Engineer: A phenylalanine in a lysine-rich loop marks our site on the Arm DNA-binding domain-containing protein from Bordetella hinzii.

The target is: MPIQVVPLTDARCRRAAFKLGGKNKLPDGGGLYLELKPNGSKTWRMRYVRPSTGKESTLTFGNYPAVSLAAAREKRAEAERKIAAGQDPDLKAAAPPPPPPPATTACRRTPSR

The starting antibody Fv is: VH: QVQLKESGPGLVAPSQSLSITCTVSGFSLTDYGVNWVRQPPGKGLEWLGMIDDEGDTGYNSALKSRLSISKDNSKSQVFLKMNSLHTDDTARYYCARTNSVGLDYWGQGTTLTVSS VL: DIQMTQSPASLSASVGETVTITCRASGNIDNYLAWYQQKQGKSPQLLVYYASTLADGVPSRFSGSGSGTQYSLKINSLQPEDFGSYYCQHGYLLPVTFGGGTKLEIK

A model of the two together, with the target as the first chain:
């Protein structure tokens, strides 16, 4: 496995499709990844550690292409700022996240950002 | 040990509905997807659909108006529902685990006979 | 939808022979192809995924190859336990489809 995540390109995001037996969570760095779904949707997600509990959780930022690669990176950066300030970027931290419609999670591993 | 086991009604009349349960152990449904595949007697394999680790589904195009796949992560169960049964739906029904490598573990299958 | 054409439909061979089973996809599947073995009365078992990677515990006499639309499963030095049915399957796009199968019988 490479030590660093190779960032996505818009071309890669556009071409990617769900593949049985394939890699269907495409990392961009900093816990951000594009999840390819069996129904054909592509969903931006971010793994992070909740500041209040120390446990892993996942944010959902919305679907590609409505949320562009650039926009997803901006959402990751905002989530990172909240985490650094000790705030949970999940606006519904006391409730389960909504099912993925457009547009919403940290630090899990690794030397990658 | 990874295991999957199907349970279903065995015999069903035409036009009725089927519900088959896949009970899994040795892994979590929040980590792996599950696929449904059927095999009519003496014939080949036909993919029916899947449910992934996040709960999203995909279906065989010819059957999707009659199929519904759901799961209960806490009970380690995946459910296949099929409506408006025909005698052509007579088959052995399998559930199989998927990840990034394919259908790596299969249940033993359960036979459904659709007959009056 | 991508269709898989598998050949031959049946094949007779002796222990010690080498056989090749082929699958053709109606469109590019970019190596998202798996092979399964099914012995009579049993569930399928994964042999090969991503066209050429052997699943855990599969003997090295099995090998997968191919790219694009053309794929093959080769079984070197057949053993008695290798007889049964073989299926290819693409996982490139939904819906997933299987090949029609190849019944491998002892001569």
């Amino acid at each position: 496995m490479p030590i660093q995540v190779v960032p996505l390109t818009d071309a890669r995001c556009r071409r990617a499709a769900f593949k049985l037996g394939g890699k269907n969570k495409l990392p961009d760095g900093g816990g951000l990844y594009l999840e390819l779904k069996p129904n054909g949707s592509k969903t931006w997600r971010m793994r992070y550690v909740r500041p209040s509990t120390g446990k892993e959780s996942t944010l959902t930022f919305g679907n590609y292409p409505a949320v562009s690669l650039a926009a997803a990176r901006e959402k990751r950066a905002e989530a990172e700022r909240k985490i650094a300030a000790g705030q949970d970027p999940d606006l519904k931290a006391a409730a389960p996240p909504p099912p993925p419609p457009p547009a919403t999670t940290a630090c899990r591993r690794t030397p990658s950002r | 040990q990874v295991q999957l086991k199907e349970s279903g009604p065995g015999l069903v009349a035409p036009s009725q509905s089927l519900s088959i349960t896949c009970t899994v152990s040795g892994f979590s449904l929040t980590d792996y997807g599950v696929n449904w595949v059927r095999q009519p007697p003496g014939k080949g394999l036909e993919w029916l659909g899947m449910i992934d680790d996040e709960g999203d589904t995909g279906y065989n195009s010819a059957l999707k108006s009659r199929l519904s796949i759901s799961k209960d992560n806490s009970k380690s169960q995946v459910f296949l529902k099929m409506n408006s049964l025909h005698t052509d739906d007579t088959a052995r029904y399998y559930c199989a685990r998927t990840n990034s490598v394919g259908l790596d573990y299969w249940g033993q299958g359960t036979t459904l006979t659709v007959s009056s | 939808d991508i269709q898989m054409t598998q050949s031959p439909a049946s094949l007779s061979a002796s222990v010690g022979e080498t056989v090749t089973i082929t699958c053709r996809a109606s469109g590019n599947i970019d190596n998202y192809l798996a092979w399964y073995q099914q012995k009579q009365g049993k569930s399928p078992q994964l042999l090969v995924y991503y066209a050429s990677t052997l699943a855990d515990g599969v003997p090295s006499r099995f090998s997968g190859s191919g790219s694009g639309t053309q794929y093959s499963l080769k079984i070197n030095s057949l053993q008695p336990e290798d007889f049964g049915s073989y299926y290819c399957q693409h996982g490139y796009l939904l819906p997933v489809t299987f090949g029609g199968g190849t019944k491998l019988e002892i001569k």

Analyst: That is target F18, numbering sequentially along each chain. Heavy-chain M50 and light-chain L94 rest against it and target P38. Acidic residues in heavy-chain CDR-H2 face target K25, E35 and K37. All structures and outcomes here are computed rather than measured, with each change's effect inferred from a predicted interface.

Engineer: Heavy-chain S100 just grazes target G21 and G22. How would you describe the impact of S100T on binding?

Analyst: Negative, the prediction says. The candidate has no reliable pose, so contacts cannot explain it. Threonine's extra methyl may fit this loop poorly.

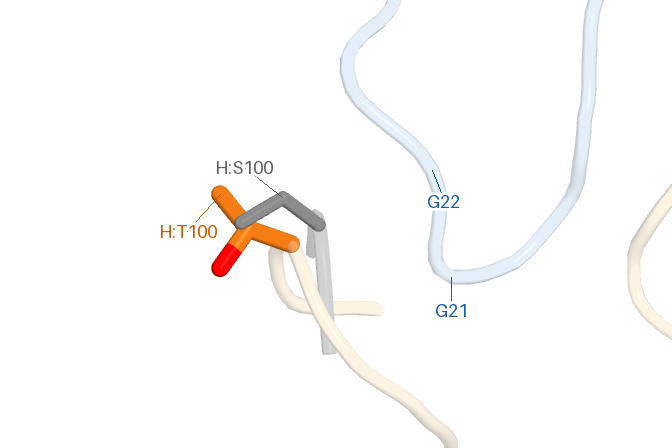
Heavy-chain S100T is overlaid on the earlier pose, with the old side chain gray, the new one orange, and target G21 and G22 blue. Here and below, any dashes link polar atoms that lie close in one sampled model; the description keeps to bonds found in a majority of the models.

Engineer: Heavy-chain M50 touches target F18 and P38, and light-chain Y32 lies against target K19, G21 and G22. Should a candidate with M50W and Y32W bind worse than the start?

Analyst: Yes, it is predicted to bind far worse, and no clear pose emerges. Tryptophan may be too bulky at either position or both.

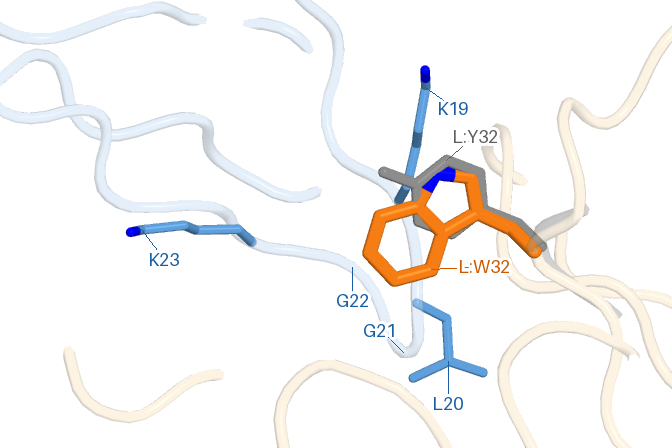
Light-chain Y32W is overlaid on the earlier pose beside target K19 through K23.

Engineer: Heavy-chain D53 forms a salt bridge with target K25 near target E35, while light-chain Y92 touches target K19. Do D53F and Y92T strengthen binding?

Analyst: No, predicted binding gets much weaker. The pose is uncertain, but losing a charge pair or the ring against the lysine could be responsible.

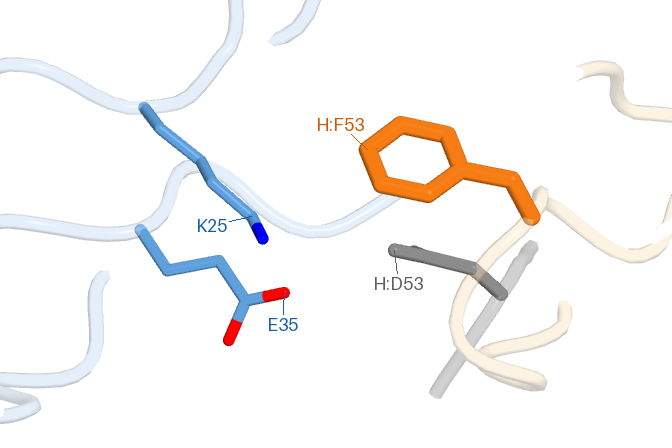
Heavy-chain D53F is shown with target K25 and E35.

Engineer: Heavy-chain S100K and light-chain Y32R both replace residues beside target G21 and G22, with the tyrosine also touching target K19. Would dropping this candidate mean missing a better binder?

Analyst: Yes, it is predicted to bind better and becomes the working design. Heavy-chain K100 makes a backbone-to-backbone hydrogen bond with target G21, and light-chain R32 keeps only the target K19 contact. Heavy-chain D52 no longer sits close to the like-charged target E35, though light-chain V96 loses target L20. The new bond and reduced repulsion may help, but neither change can take sole credit.

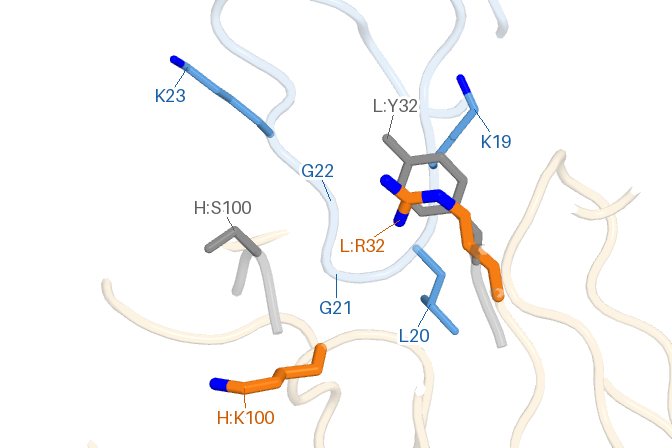
Light-chain Y32R and heavy-chain S100K are shown with target K19 through K23.

Engineer: Light-chain L94 rests on target F18 and P38. What impact does L94M have?

Analyst: A positive one in the prediction, so it joins the working design. Methionine keeps both contacts, while heavy-chain M50 and light-chain V96 gain contact with target L20. Its flexible, unbranched side chain probably lets these hydrophobic surfaces settle together.

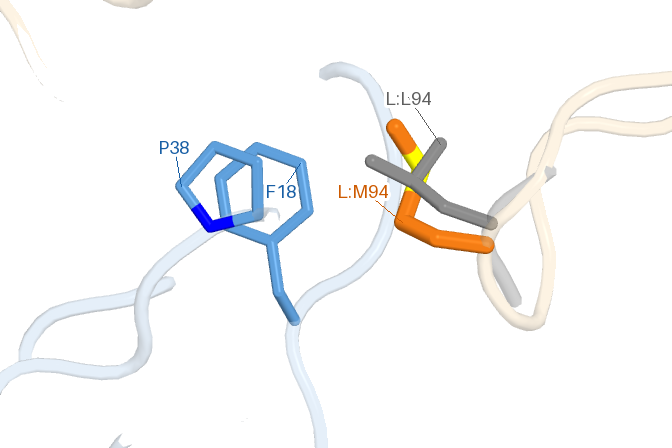
Light-chain L94M is shown with target F18 and P38.

Engineer: Heavy-chain D56 now touches target K37 and P38, forming a salt bridge with that lysine near target E35. Should D56T bind worse than the working design?

Analyst: Yes, it is expected to. Threonine hydrogen-bonds to target K37 and touches target P38 and N39, but the salt bridge goes, and heavy-chain E54 stops resting against target K25. A neutral hydrogen bond seems a poor substitute for the charge.

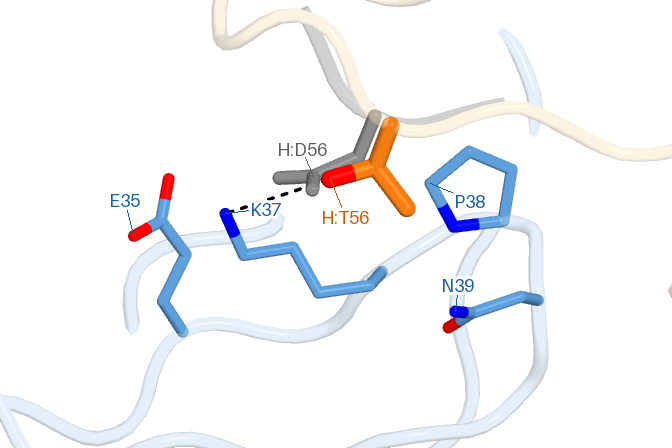
Heavy-chain D56T is shown with target E35, K37, P38 and N39.

Engineer: Heavy-chain D52 sits against target P38. Does D52M strengthen binding?

Analyst: No, computed binding falls sharply, with no dependable pose. Although proline offers a nonpolar surface, there may be room here only for a short side chain.

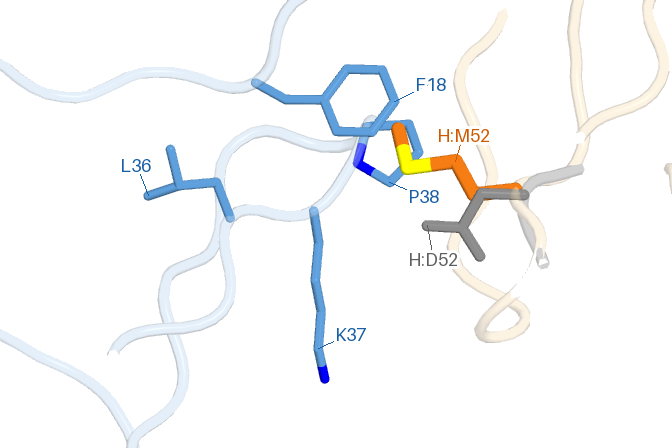
Heavy-chain D52M is overlaid on the earlier pose near target F18, L36, K37 and P38.

Engineer: Heavy-chain T57 shares a backbone hydrogen bond with target N39, and heavy-chain N99 has no lasting target contact. I'm tempted to drop T57A with N99S. Would I miss a better binder?

Analyst: Yes, predicted binding improves, and both enter the working design. Heavy-chain A57 loses that bond and only brushes target P38 and N39, while heavy-chain S99 stays unengaged. Heavy-chain D52 gains target F18 as heavy-chain M50 loses target L20. The loop may sit more comfortably, but the contacts offer no clear explanation.

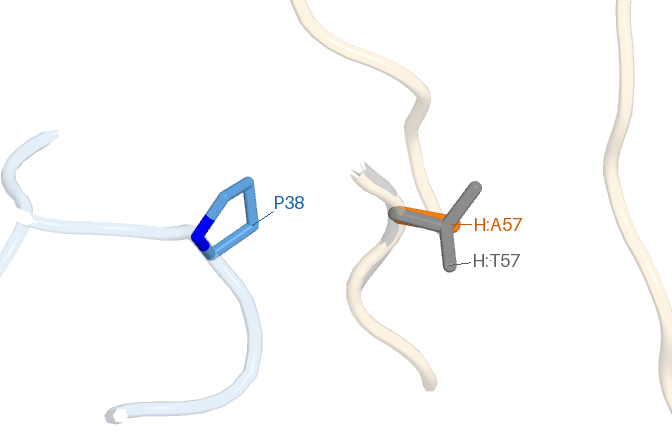
Heavy-chain T57A is shown with target P38.

Engineer: Heavy-chain D52 now meets target F18 and P38, and light-chain Y92 still meets target K19. How would you describe the impact of D52H with Y92K?

Analyst: Strongly negative in the prediction, and no pose is convincing. Histidine could crowd the phenylalanine and proline, or the new lysine could repel target K19.

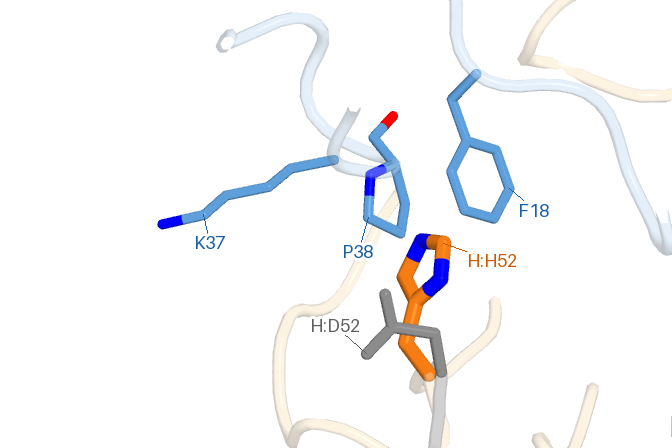
Heavy-chain D52H is overlaid on the earlier pose near target F18, K37 and P38.

Engineer: Heavy-chain S99 makes no consistent target contact. Should reverting it with S99N make binding worse?

Analyst: No, predicted binding is about the same, and the working design keeps serine. Asparagine finds no regular partner either. This suggests that heavy-chain T57A supplies the gain from that earlier pair.

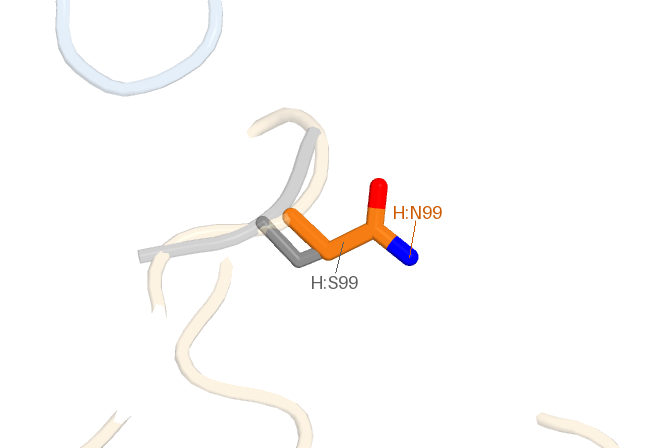
Heavy-chain S99N is shown with no target residue close enough to draw.

Engineer: Heavy-chain G58 skims target P38 and N39, and light-chain R32 leans on target K19. Do G58T and R32Y strengthen binding?

Analyst: No, modelled binding is much weaker. Threonine still only skims those residues, while tyrosine touches target K19 and G22. Among other shifts, heavy-chain D52 loses target F18, heavy-chain E54 loses its salt bridge to target K25, and heavy-chain D53 approaches the like-charged target E35. CDR-H2 seems to be displaced, though either change could contribute.

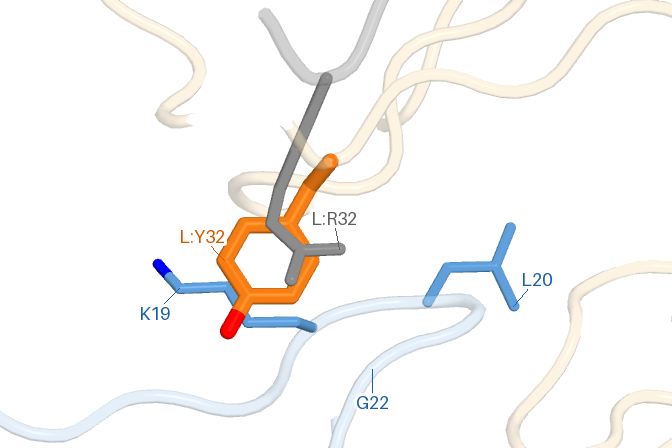
Light-chain R32Y is shown with target K19, L20 and G22.

Engineer: Heavy-chain D52 contacts target F18 and P38, and heavy-chain D56 contacts target K37 and P38. Would discarding D52L with D56G cost us a better binder?

Analyst: No, drop it; predicted binding declines steeply, leaving no trustworthy pose. Removing two acids may spoil the match to the nearby target lysines, and leucine may also fit poorly.

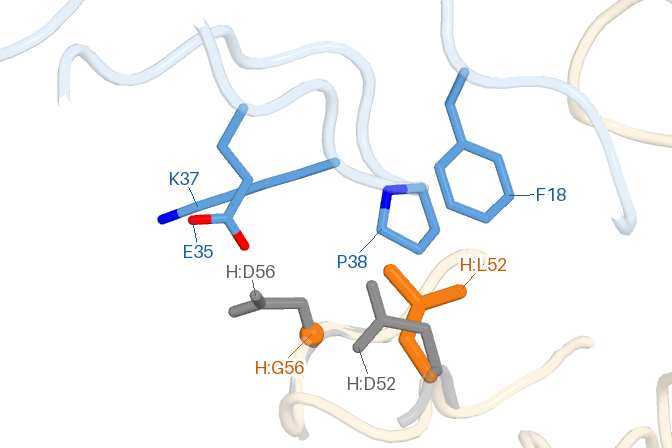
Heavy-chain D52L and D56G are overlaid on the earlier pose near target F18, E35, K37 and P38.

Engineer: Light-chain R32 and Y92 both lie against target K19. What is the impact of R32T with Y92E?

Analyst: The predicted effect is strongly negative. Glutamate keeps the contact and adds a salt bridge to target K19, but threonine has no stable contact, and heavy-chain D52 loses target F18. Flanking the lysine's hydrocarbon stem with large side chains may matter more than pairing its charge.

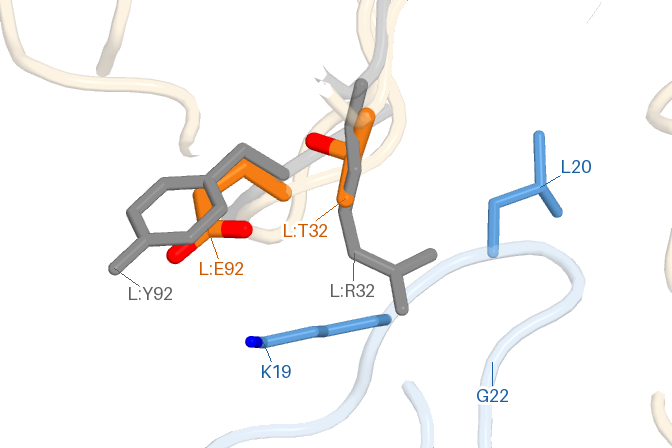
Light-chain Y92E and R32T are shown with target K19, L20 and G22.

Engineer: Heavy-chain D56 touches target K37 and P38 but sits near the acidic target E35. Should D56L bind worse than the working design?

Analyst: Yes, far worse by prediction. Leucine retains only target K37. Heavy-chain E54 gains a salt bridge to target R45 but stops resting on target K25, and heavy-chain D52 loses target F18. As with threonine here, the neighbours shift, so aspartate may help position the whole loop.

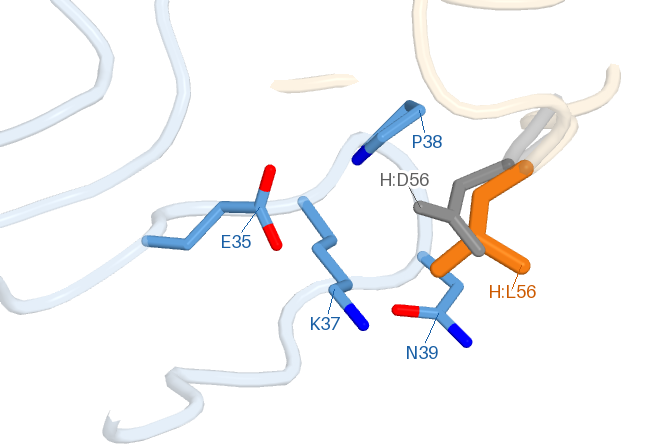
Heavy-chain D56L is shown with target E35, K37, P38 and N39.

Engineer: Next to that same aspartate, heavy-chain A57 lightly touches target P38 and N39. Do heavy-chain D56I and A57K strengthen binding?

Analyst: No, binding is expected to be much weaker, and the pose is unresolved. Losing the aspartate is a plausible cause, though a long, positive lysine could add to the damage.

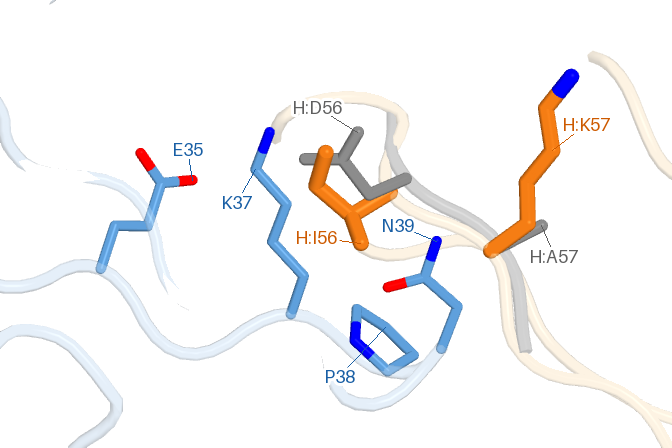
Heavy-chain D56I and A57K are overlaid on the earlier pose near target E35, K37, P38 and N39.

Engineer: Heavy-chain G58 has only glancing contact with target P38 and N39. If I drop G58I, do I miss a better binder?

Analyst: No, predicted binding is far poorer, with no settled pose. Both candidates that branch this position fare badly, so glycine probably provides clearance or a backbone shape the loop needs.

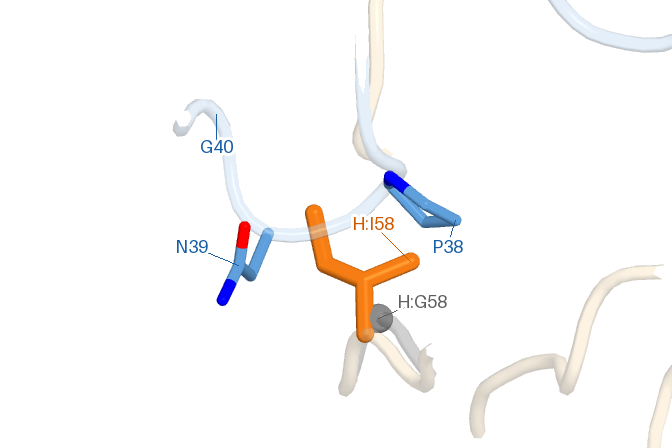
Heavy-chain G58I is overlaid on the earlier pose near target P38, N39 and G40.

Engineer: Which design comes out best overall?

Analyst: The working design with heavy-chain T57A, N99S and S100K and light-chain Y32R and L94M. It is predicted to bind far better than the start, with moderate confidence in its interface.

Its sequence is: VH: QVQLKESGPGLVAPSQSLSITCTVSGFSLTDYGVNWVRQPPGKGLEWLGMIDDEGDAGYNSALKSRLSISKDNSKSQVFLKMNSLHTDDTARYYCARTSKVGLDYWGQGTTLTVSS VL: DIQMTQSPASLSASVGETVTITCRASGNIDNRLAWYQQKQGKSPQLLVYYASTLADGVPSRFSGSGSGTQYSLKINSLQPEDFGSYYCQHGYLMPVTFGGGTKLEIK

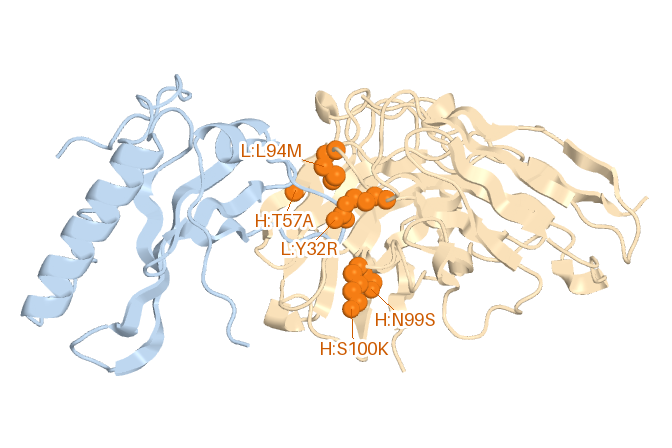
The final complex shows the target in pale blue and the binder in pale orange, with side chains that differ from the start as orange spheres.

Engineer: What does this target want from a binder?

Analyst: The predictions favor flexible hydrophobic side chains over target F18 and P38, supplied by heavy-chain M50 and light-chain M94, with the short heavy-chain D52 alongside. Target L20 rests against heavy-chain T98 and light-chain V96, and its backbone hydrogen-bonds to light-chain G91. Target K19 appears to suit long or aromatic neighbours, namely light-chain Y92 and R32, the latter favored together with heavy-chain K100.

In heavy-chain CDR-H2, the favored design is acidic and compact: E54 pairs with target K25, D56 lies against target K37, and A57 and G58 stay small beside target P38 and N39. The predictions argue against enlarging heavy-chain D52 or G58, or swapping heavy-chain D56 for a neutral side chain. They also caution against trading existing packing for a new salt bridge.